Engineer: The target is a DUF3717 domain-containing protein from Burkholderiaceae: MPSDTYSISELEIAINYWRERFPSRGDELALCPEASALATLYASMIVHAQQTFSFQEQNGRVRAALDAAYEVLQR

The starting nanobody, numbered sequentially along its chain, is: EVQLQASGGGFVQPGGSLRLSCAASGSTLSDFDMGWFRQAPGKEREFVSAIFPSDDETSYYADSVKGRFTISRDNSKNTVYLQMNSLRAEDTATYYCAPLYLYLRGDESDYWGQGTQVTVSS

Predicted starting complex, target first:
């Protein structure tokens, strides 16, 4: 059973999973909604020098995006 | 293809000032949490400063640059700036701008561009 604690590296992997699933063809910086929700959390972690976060403390969009990515990637 | 173009670097003496500019073609930078990062040879890329899209444009700084650097944004010019004052030798690095989500610890850096060199030496 995966722990409630995610690392910043696991978040990076999930962001890249969504970017690869919905690659941009024009605006290469544009993000699908799932990648965008995860990227917002990531930005907060960068500016606060955070290395981990709690899954259950996150909003539903973030939790769903992580769950869907890691259902495929098998955490 | 999006090109994140950092410019405004140069050679400067300790205590000097430089202003860096970050522009993009093919993307609207005001939609993103934009950041400045730097990398000295043989070191990992490190966070310098960020500015978030909001009415108040909330800004963040690494402890090493706080009080000396100021990040700003001009959305009408699709440009982000980094004003660097009181420069020190340890500020010597290549400076890059990107949305914060591109600060990936892996080698997923297709969008970083070439950066702009800042050299602080007496």
């Amino acid at each position: 059973m995966p722990s409630d604690t995610y690392s910043i590296s696991e978040l990076e992997i999930a962001i890249n999973y969504w970017r690869e699933r919905f690659p941009s063809r024009g605006d290469e910086l544009a993000l699908c909604p799932e990648a965008s929700a995860l990227a917002t959390l990531y930005a907060s972690m960068i500016v606060h020098a955070q290395q981990t976060f709690s899954f259950q403390e996150q909003n539903g969009r973030v939790r769903a995006a992580l769950d869907a990515a890691y259902e495929v990637l098998q955490r | 293809e999006v090109q994140l173009q950092a410019s405004g670097g140069g050679f400067v003496q300790p205590g000097g000032s430089l202003r860096l500019s970050c522009a993009a073609s093919g993307s609207t930078l005001s939609d993103f949490d934009m950041g400045w990062f730097r990398q000295a040879p043989g070191k990992e890329r490190e966070f310098v400063s960020a500015i978030f899209p909001s009415d108040d444009e909330t800004s963040y700084y690494a402890d090493s640059v706080k009080g000396r650097f100021t990040i700003s944004r001009d959305n009408s010019k699709n440009t982000v700036y980094l004003q660097m004052n009181s420069l020190r030798a340890e500020d010597t690095a290549t400076y890059y701008c990107a949305p914060l989500y591109l600060y990936l610890r892996g080698d997923e850096s297709d969008y970083w561009g070439q950066g702009t060199q800042v050299t602080v030496s007496s």

Analyst: Every structure and binding outcome here is a prediction from a modeled interface, not a measurement.

Engineer: The first trial is G106P in the binder's CDR3, where Gly106 has no steady hold on the target. What happens?

Analyst: The predicted effect is about neutral, so the starting design remains the current lead. Pro106 makes no lasting contact either. Neighboring Arg105 gains a hydrogen bond to target Asn16 but sits near the like-charged target Arg19, and the two effects may cancel.

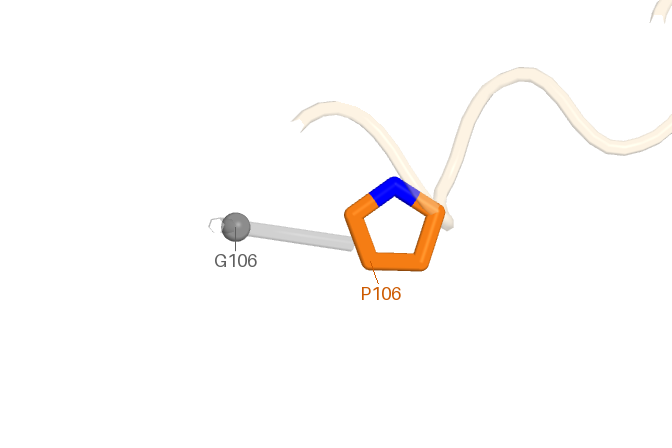
G106P, with the old binder overlaid on the new pose, the old residue gray and the new orange; target residues, blue in close-ups, are too distant to appear. Dashes in these pictures mark polar contacts in a single prediction; the discussion ignores those that don't recur across predictions.

Engineer: What about L102V? Leu102, in CDR3, only grazes target Arg19 and Leu29.

Analyst: It is a far poorer predicted binder, with no reliable pose. Such light contacts don't explain the loss; perhaps leucine supports the shape of CDR3.

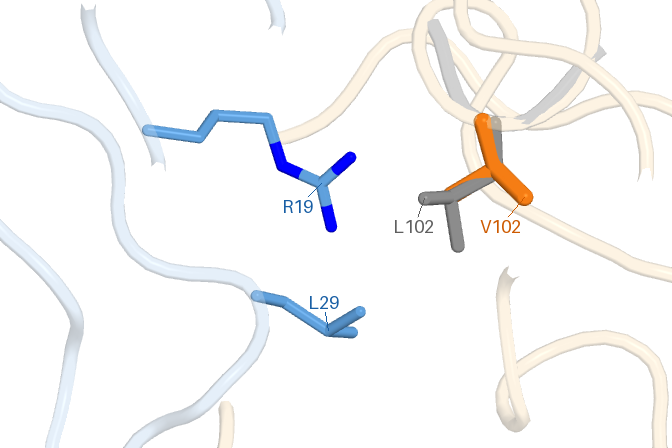
L102V overlaid on the earlier pose, with target Arg19 and Leu29.

Engineer: D110K reverses a charge in CDR3, where Asp110 makes no consistent target contact.

Analyst: It is predicted to improve binding and becomes the current lead. Lys110 also stays clear of the target, while binder Leu100 gains contact with target Ile46. The benefit may be indirect, through loop shape or reduced repulsion from the target's acidic Asp27 and Glu28.

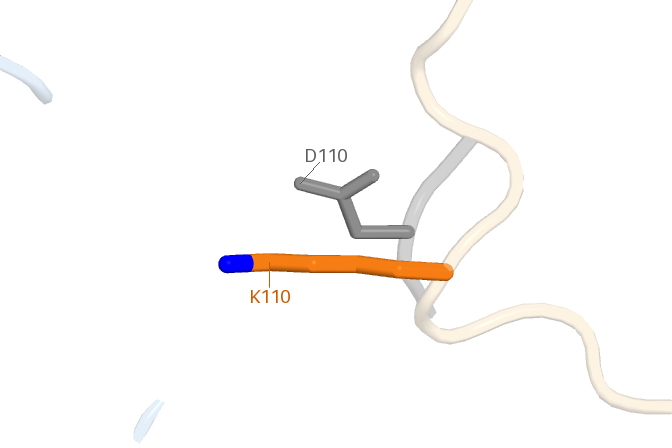
D110K, with no target residue near enough to show.

Engineer: And Y101M? Tyr101, in CDR3, rests against target Arg19, Leu31 and Ala39 and hydrogen-bonds to the Leu29 backbone.

Analyst: The predicted effect is strongly negative, and no dependable pose emerges. Methionine is hydrophobic but lacks both the flat ring and the hydroxyl, which probably anchor this spot.

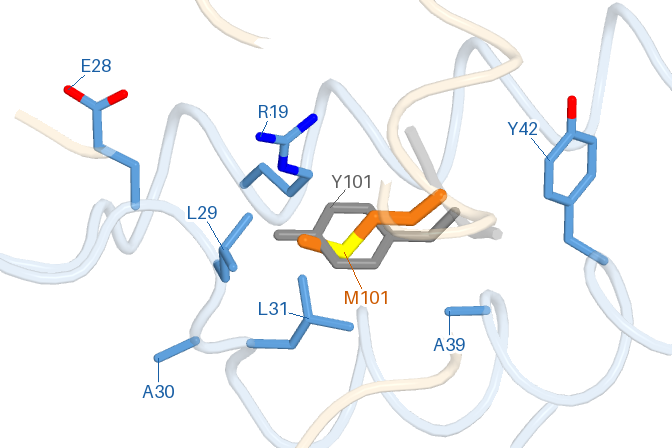
Y101M amid target residues including Arg19, Leu29, Leu31 and Ala39.

Engineer: How does L102V fare with Lys110 present? Leu102 still just brushes target Arg19 and Leu29.

Analyst: It is far inferior by the score. Val102 has no steady contact, and although binder Val2 gains contact with target Asp27, Leu100 loses Ile46. A shorter, beta-branched residue may distort CDR3.

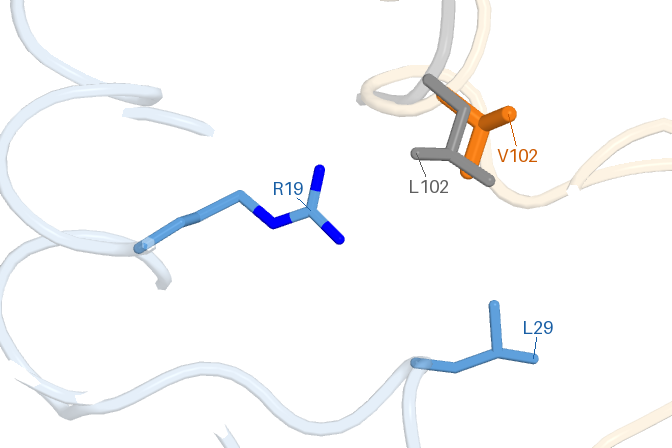
L102V beside target Arg19 and Leu29.

Engineer: In CDR1, Ser27 hydrogen-bonds to target Asp27 and touches Leu29. What does S27R do?

Analyst: It is predicted to impair binding severely. Arg27 lies against Asp27 and forms a salt bridge, but the Leu29 contact goes, as does Leu100's contact with Ile46. The bulky side chain may shift the binder at a cost the charge pair cannot repay.

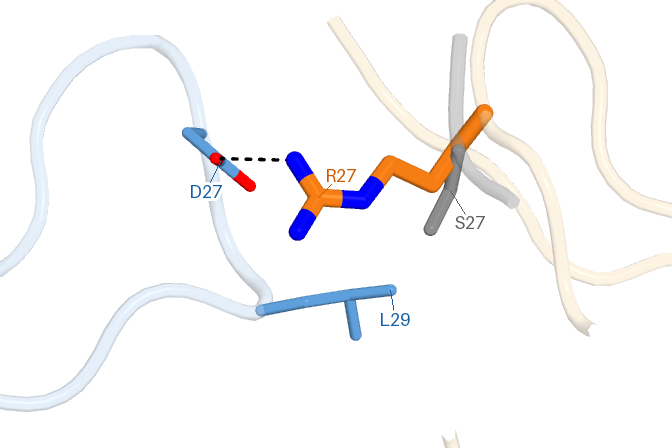
S27R, the old binder overlaid on the new pose, with target Asp27 and Leu29.

Engineer: Y101T replaces the tyrosine that bonds to the target's Leu29 backbone and touches Arg19, Leu31 and Ala39.

Analyst: That variant is a much poorer predicted binder, without a trustworthy pose. Threonine has a hydroxyl, but is probably too short to make the same bond or fill the space.

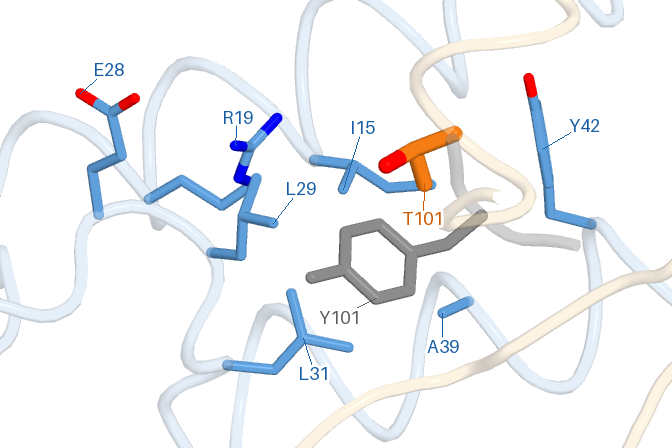
Y101T with target residues including Arg19, Leu29, Leu31 and Ala39.

Engineer: What if Y101W puts a larger ring among those same partners?

Analyst: The predicted effect is negative. Trp101 touches target Arg19, Leu29, Leu31 and Ala39 but lacks the backbone hydrogen bond. Binder Phe32 also loses target Ala30, and Leu100 loses Ile46. A ring seems to preserve the pose without fully replacing tyrosine.

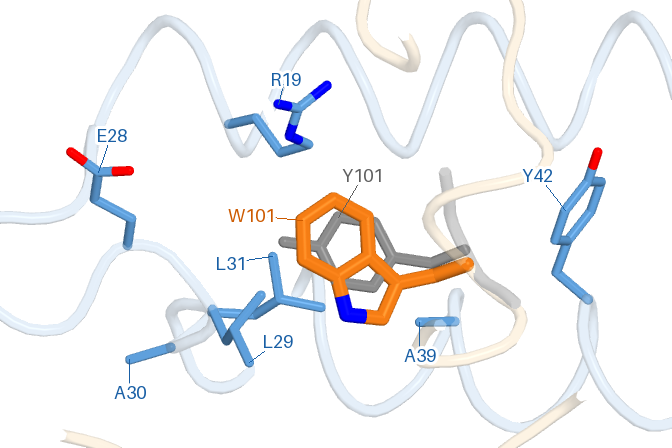
Y101W surrounded by target residues including Arg19, Leu29, Leu31 and Ala39.

Engineer: L102D puts an acid where leucine lightly touches target Arg19 and Leu29.

Analyst: It is predicted to impair binding greatly, and the pose becomes uncertain. The nearby arginine offers no evident rescue. Since valine also does badly, leucine's shape may matter along with its hydrophobicity.

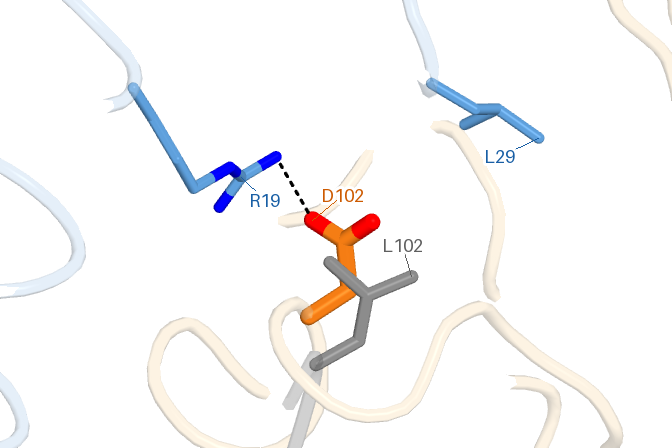
L102D near target Arg19 and Leu29.

Engineer: Asp33, in CDR1, sits against Ala43 on a target helix. How about D33T?

Analyst: It is about level by the score and isn't kept. Thr33 touches Ala43 too, suggesting that this contact needs no charge.

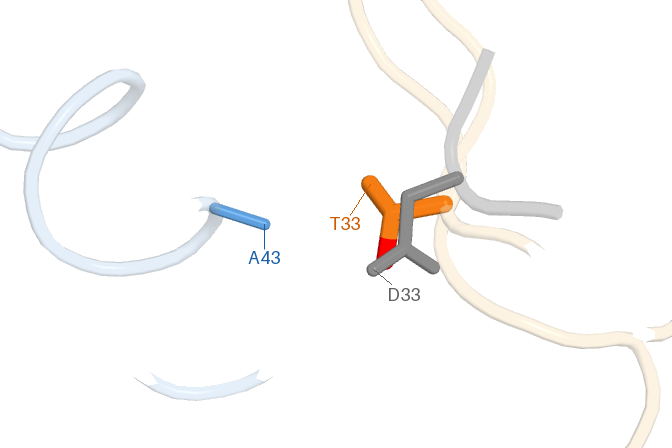
D33T next to target Ala43.

Engineer: And P99Y, where CDR3's Pro99 leans on target Leu29?

Analyst: The predicted effect is heavily negative, with no convincing pose. Tyrosine may crowd Leu29, and losing proline's rigidity may loosen the base of CDR3.

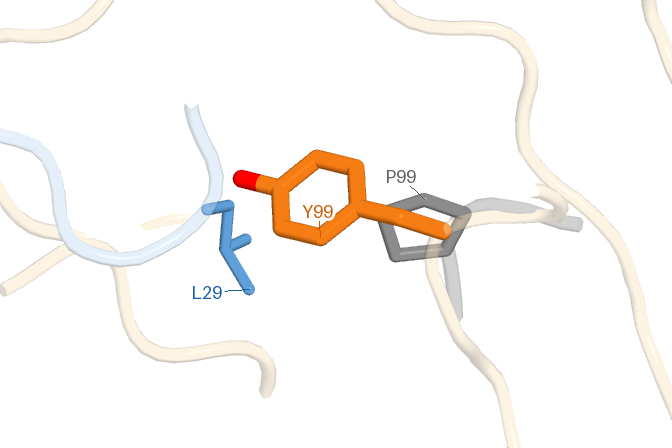
P99Y overlaid on the earlier pose, with target Leu29.

Engineer: Y101H puts a smaller, polar ring where tyrosine meets target Arg19, Leu31, Ala39 and the Leu29 backbone.

Analyst: It is a poorer predicted binder. His101 keeps only Leu31 and Ala39, while binder Tyr111 gains a hydrogen bond to Arg19 and loses contact with Leu29. Histidine probably lacks the reach for tyrosine's backbone bond.

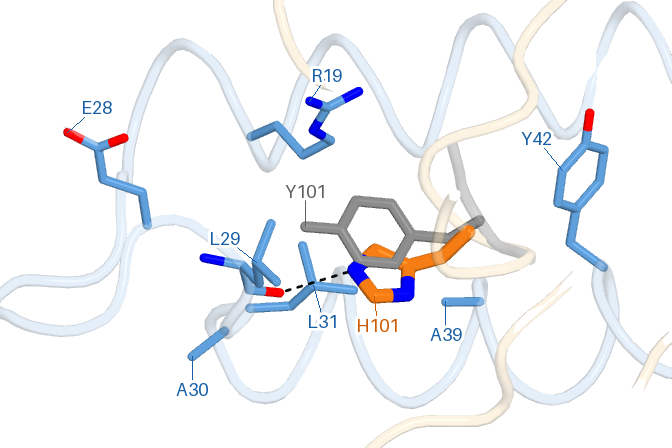
Y101H among target residues including Arg19, Leu29, Leu31 and Ala39.

Engineer: Leu100, in CDR3, lies against target Ala43 and Ile46. What comes of L100I?

Analyst: It is superior by the score, and joins Lys110 in the current lead. Ile100 touches the same residues, so the contacts don't explain the gain. Its branching may fit this hydrophobic helix face more snugly or steady the loop.

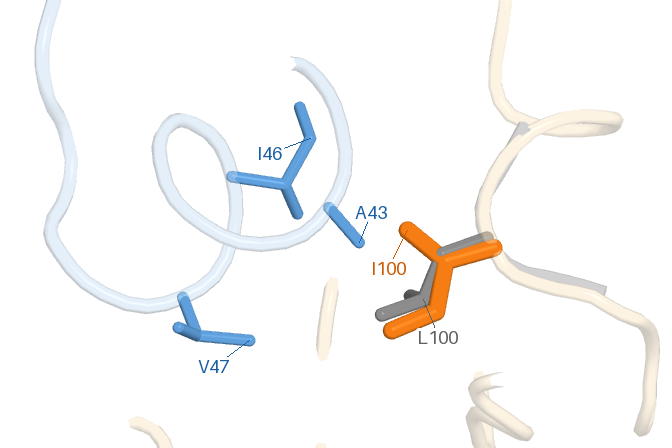
L100I facing target Ala43, Ile46 and Val47.

Engineer: Y101F removes just the hydroxyl from the residue that bonds to the target's Leu29 backbone and touches Arg19, Leu31 and Ala39.

Analyst: It is predicted to impair binding. Phe101 touches all four but cannot make the hydrogen bond. Binder Leu4 also loses Leu29, and Phe32 loses Ala30. This suggests that the hydroxyl helps hold the target loop against the binder.

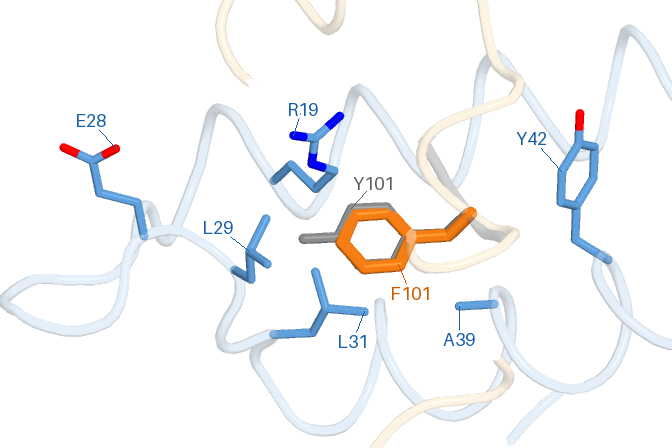
Y101F with target residues including Arg19, Leu29, Leu31 and Ala39.

Engineer: What about F32I? Phe32, in CDR1, covers target Leu29 and Ala30.

Analyst: It is a far poorer predicted binder. Ile32 retains Leu29 but not Ala30. The broad ring probably supports this loop, and perhaps CDR1 itself, in a way isoleucine cannot.

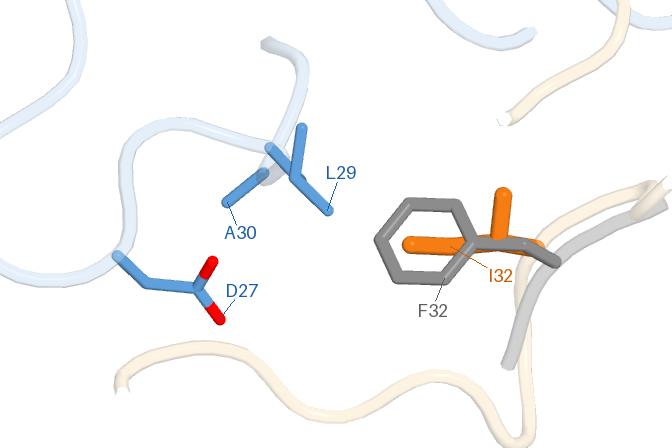
F32I beside target Asp27, Leu29 and Ala30.

Engineer: R105L changes CDR3's Arg105, which has no stable target contact in the current lead.

Analyst: The predicted effect is positive, so Leu105 is carried forward with Ile100 and Lys110. It settles against target Arg19, which Tyr101 stops touching. Leucine can lie along the hydrocarbon stem of that arginine, and the change probably also relieves repulsion between positive charges.

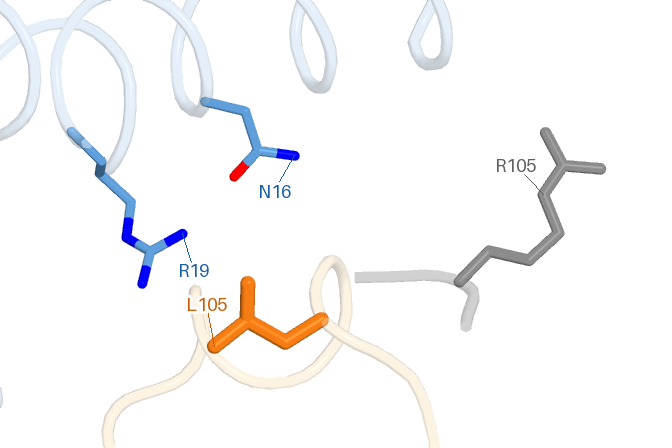
R105L, the old binder overlaid on the new pose, with target Asn16 and Arg19.

Engineer: And Y101K? Tyr101 now touches target Leu31 and Ala39 and still bonds to the Leu29 backbone.

Analyst: It is markedly inferior by the score. Lys101 only skims Ala39, and binder Leu4 and Tyr111 both lose Leu29. A flexible, charged chain seems ill suited to a largely nonpolar site that accommodates a ring.

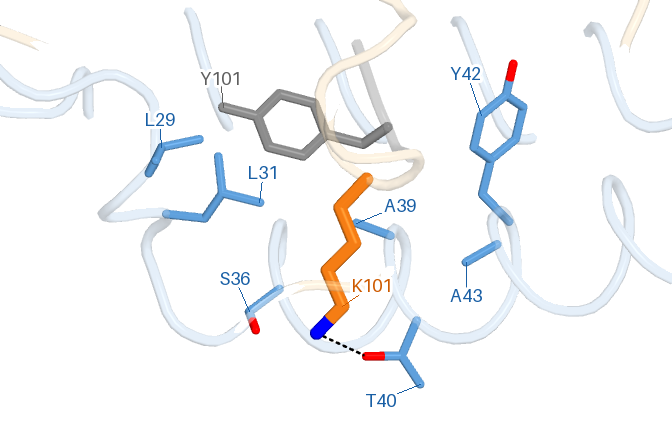
Y101K with target residues including Leu29, Leu31, Ala39 and Tyr42.

Engineer: Which design comes out best overall?

Analyst: The one carrying L100I+R105L+D110K, a far better predicted binder than the start, with a confidently modeled interface: EVQLQASGGGFVQPGGSLRLSCAASGSTLSDFDMGWFRQAPGKEREFVSAIFPSDDETSYYADSVKGRFTISRDNSKNTVYLQMNSLRAEDTATYYCAPIYLYLLGDESKYWGQGTQVTVSS

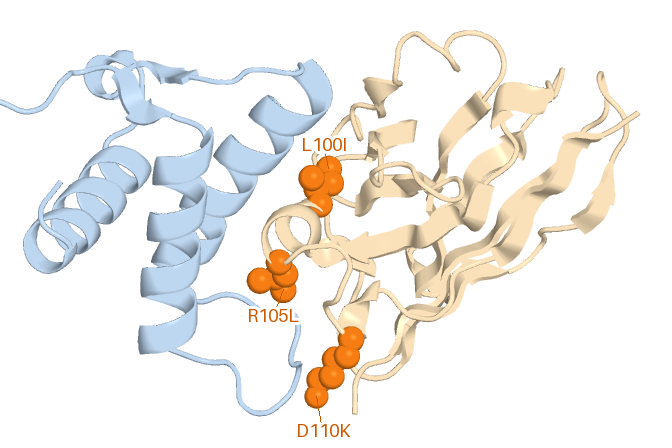
The whole final complex, target pale blue and binder pale orange, with side chains that differ from the start as orange spheres.

Engineer: So what does this target want from a binder?

Analyst: The predictions favor a close grip on its loop from Asp27 to Leu31. Binder Val2, Leu4, Phe32, Pro99 and Tyr111 gather around Leu29, while Ser27 and Tyr111 hydrogen-bond to Asp27 and Glu28. Binder position 101 does best with tyrosine, which supplies both a ring and a bond to the Leu29 backbone. Other rings lose ground there, and the non-aromatic replacements lose much more.

On the helices, the predictions favor hydrophobic cover. Binder Ile100, Phe47, Phe52, Tyr60 and Tyr103 share the patch of target Ala43, Ile46 and Val47. Leu104 meets target Glu12, Ile15 and Tyr42, and Leu105 meets Arg19. Of these binder positions, only 100 and 105 are tested by changes.

They also favor lysine over aspartate at 110 and keeping Leu102, although neither has much direct contact, while Thr33 and Pro106 are tolerated. The changes to avoid are arginine at 27, isoleucine at 32, tyrosine at 99, and valine or aspartate at 102.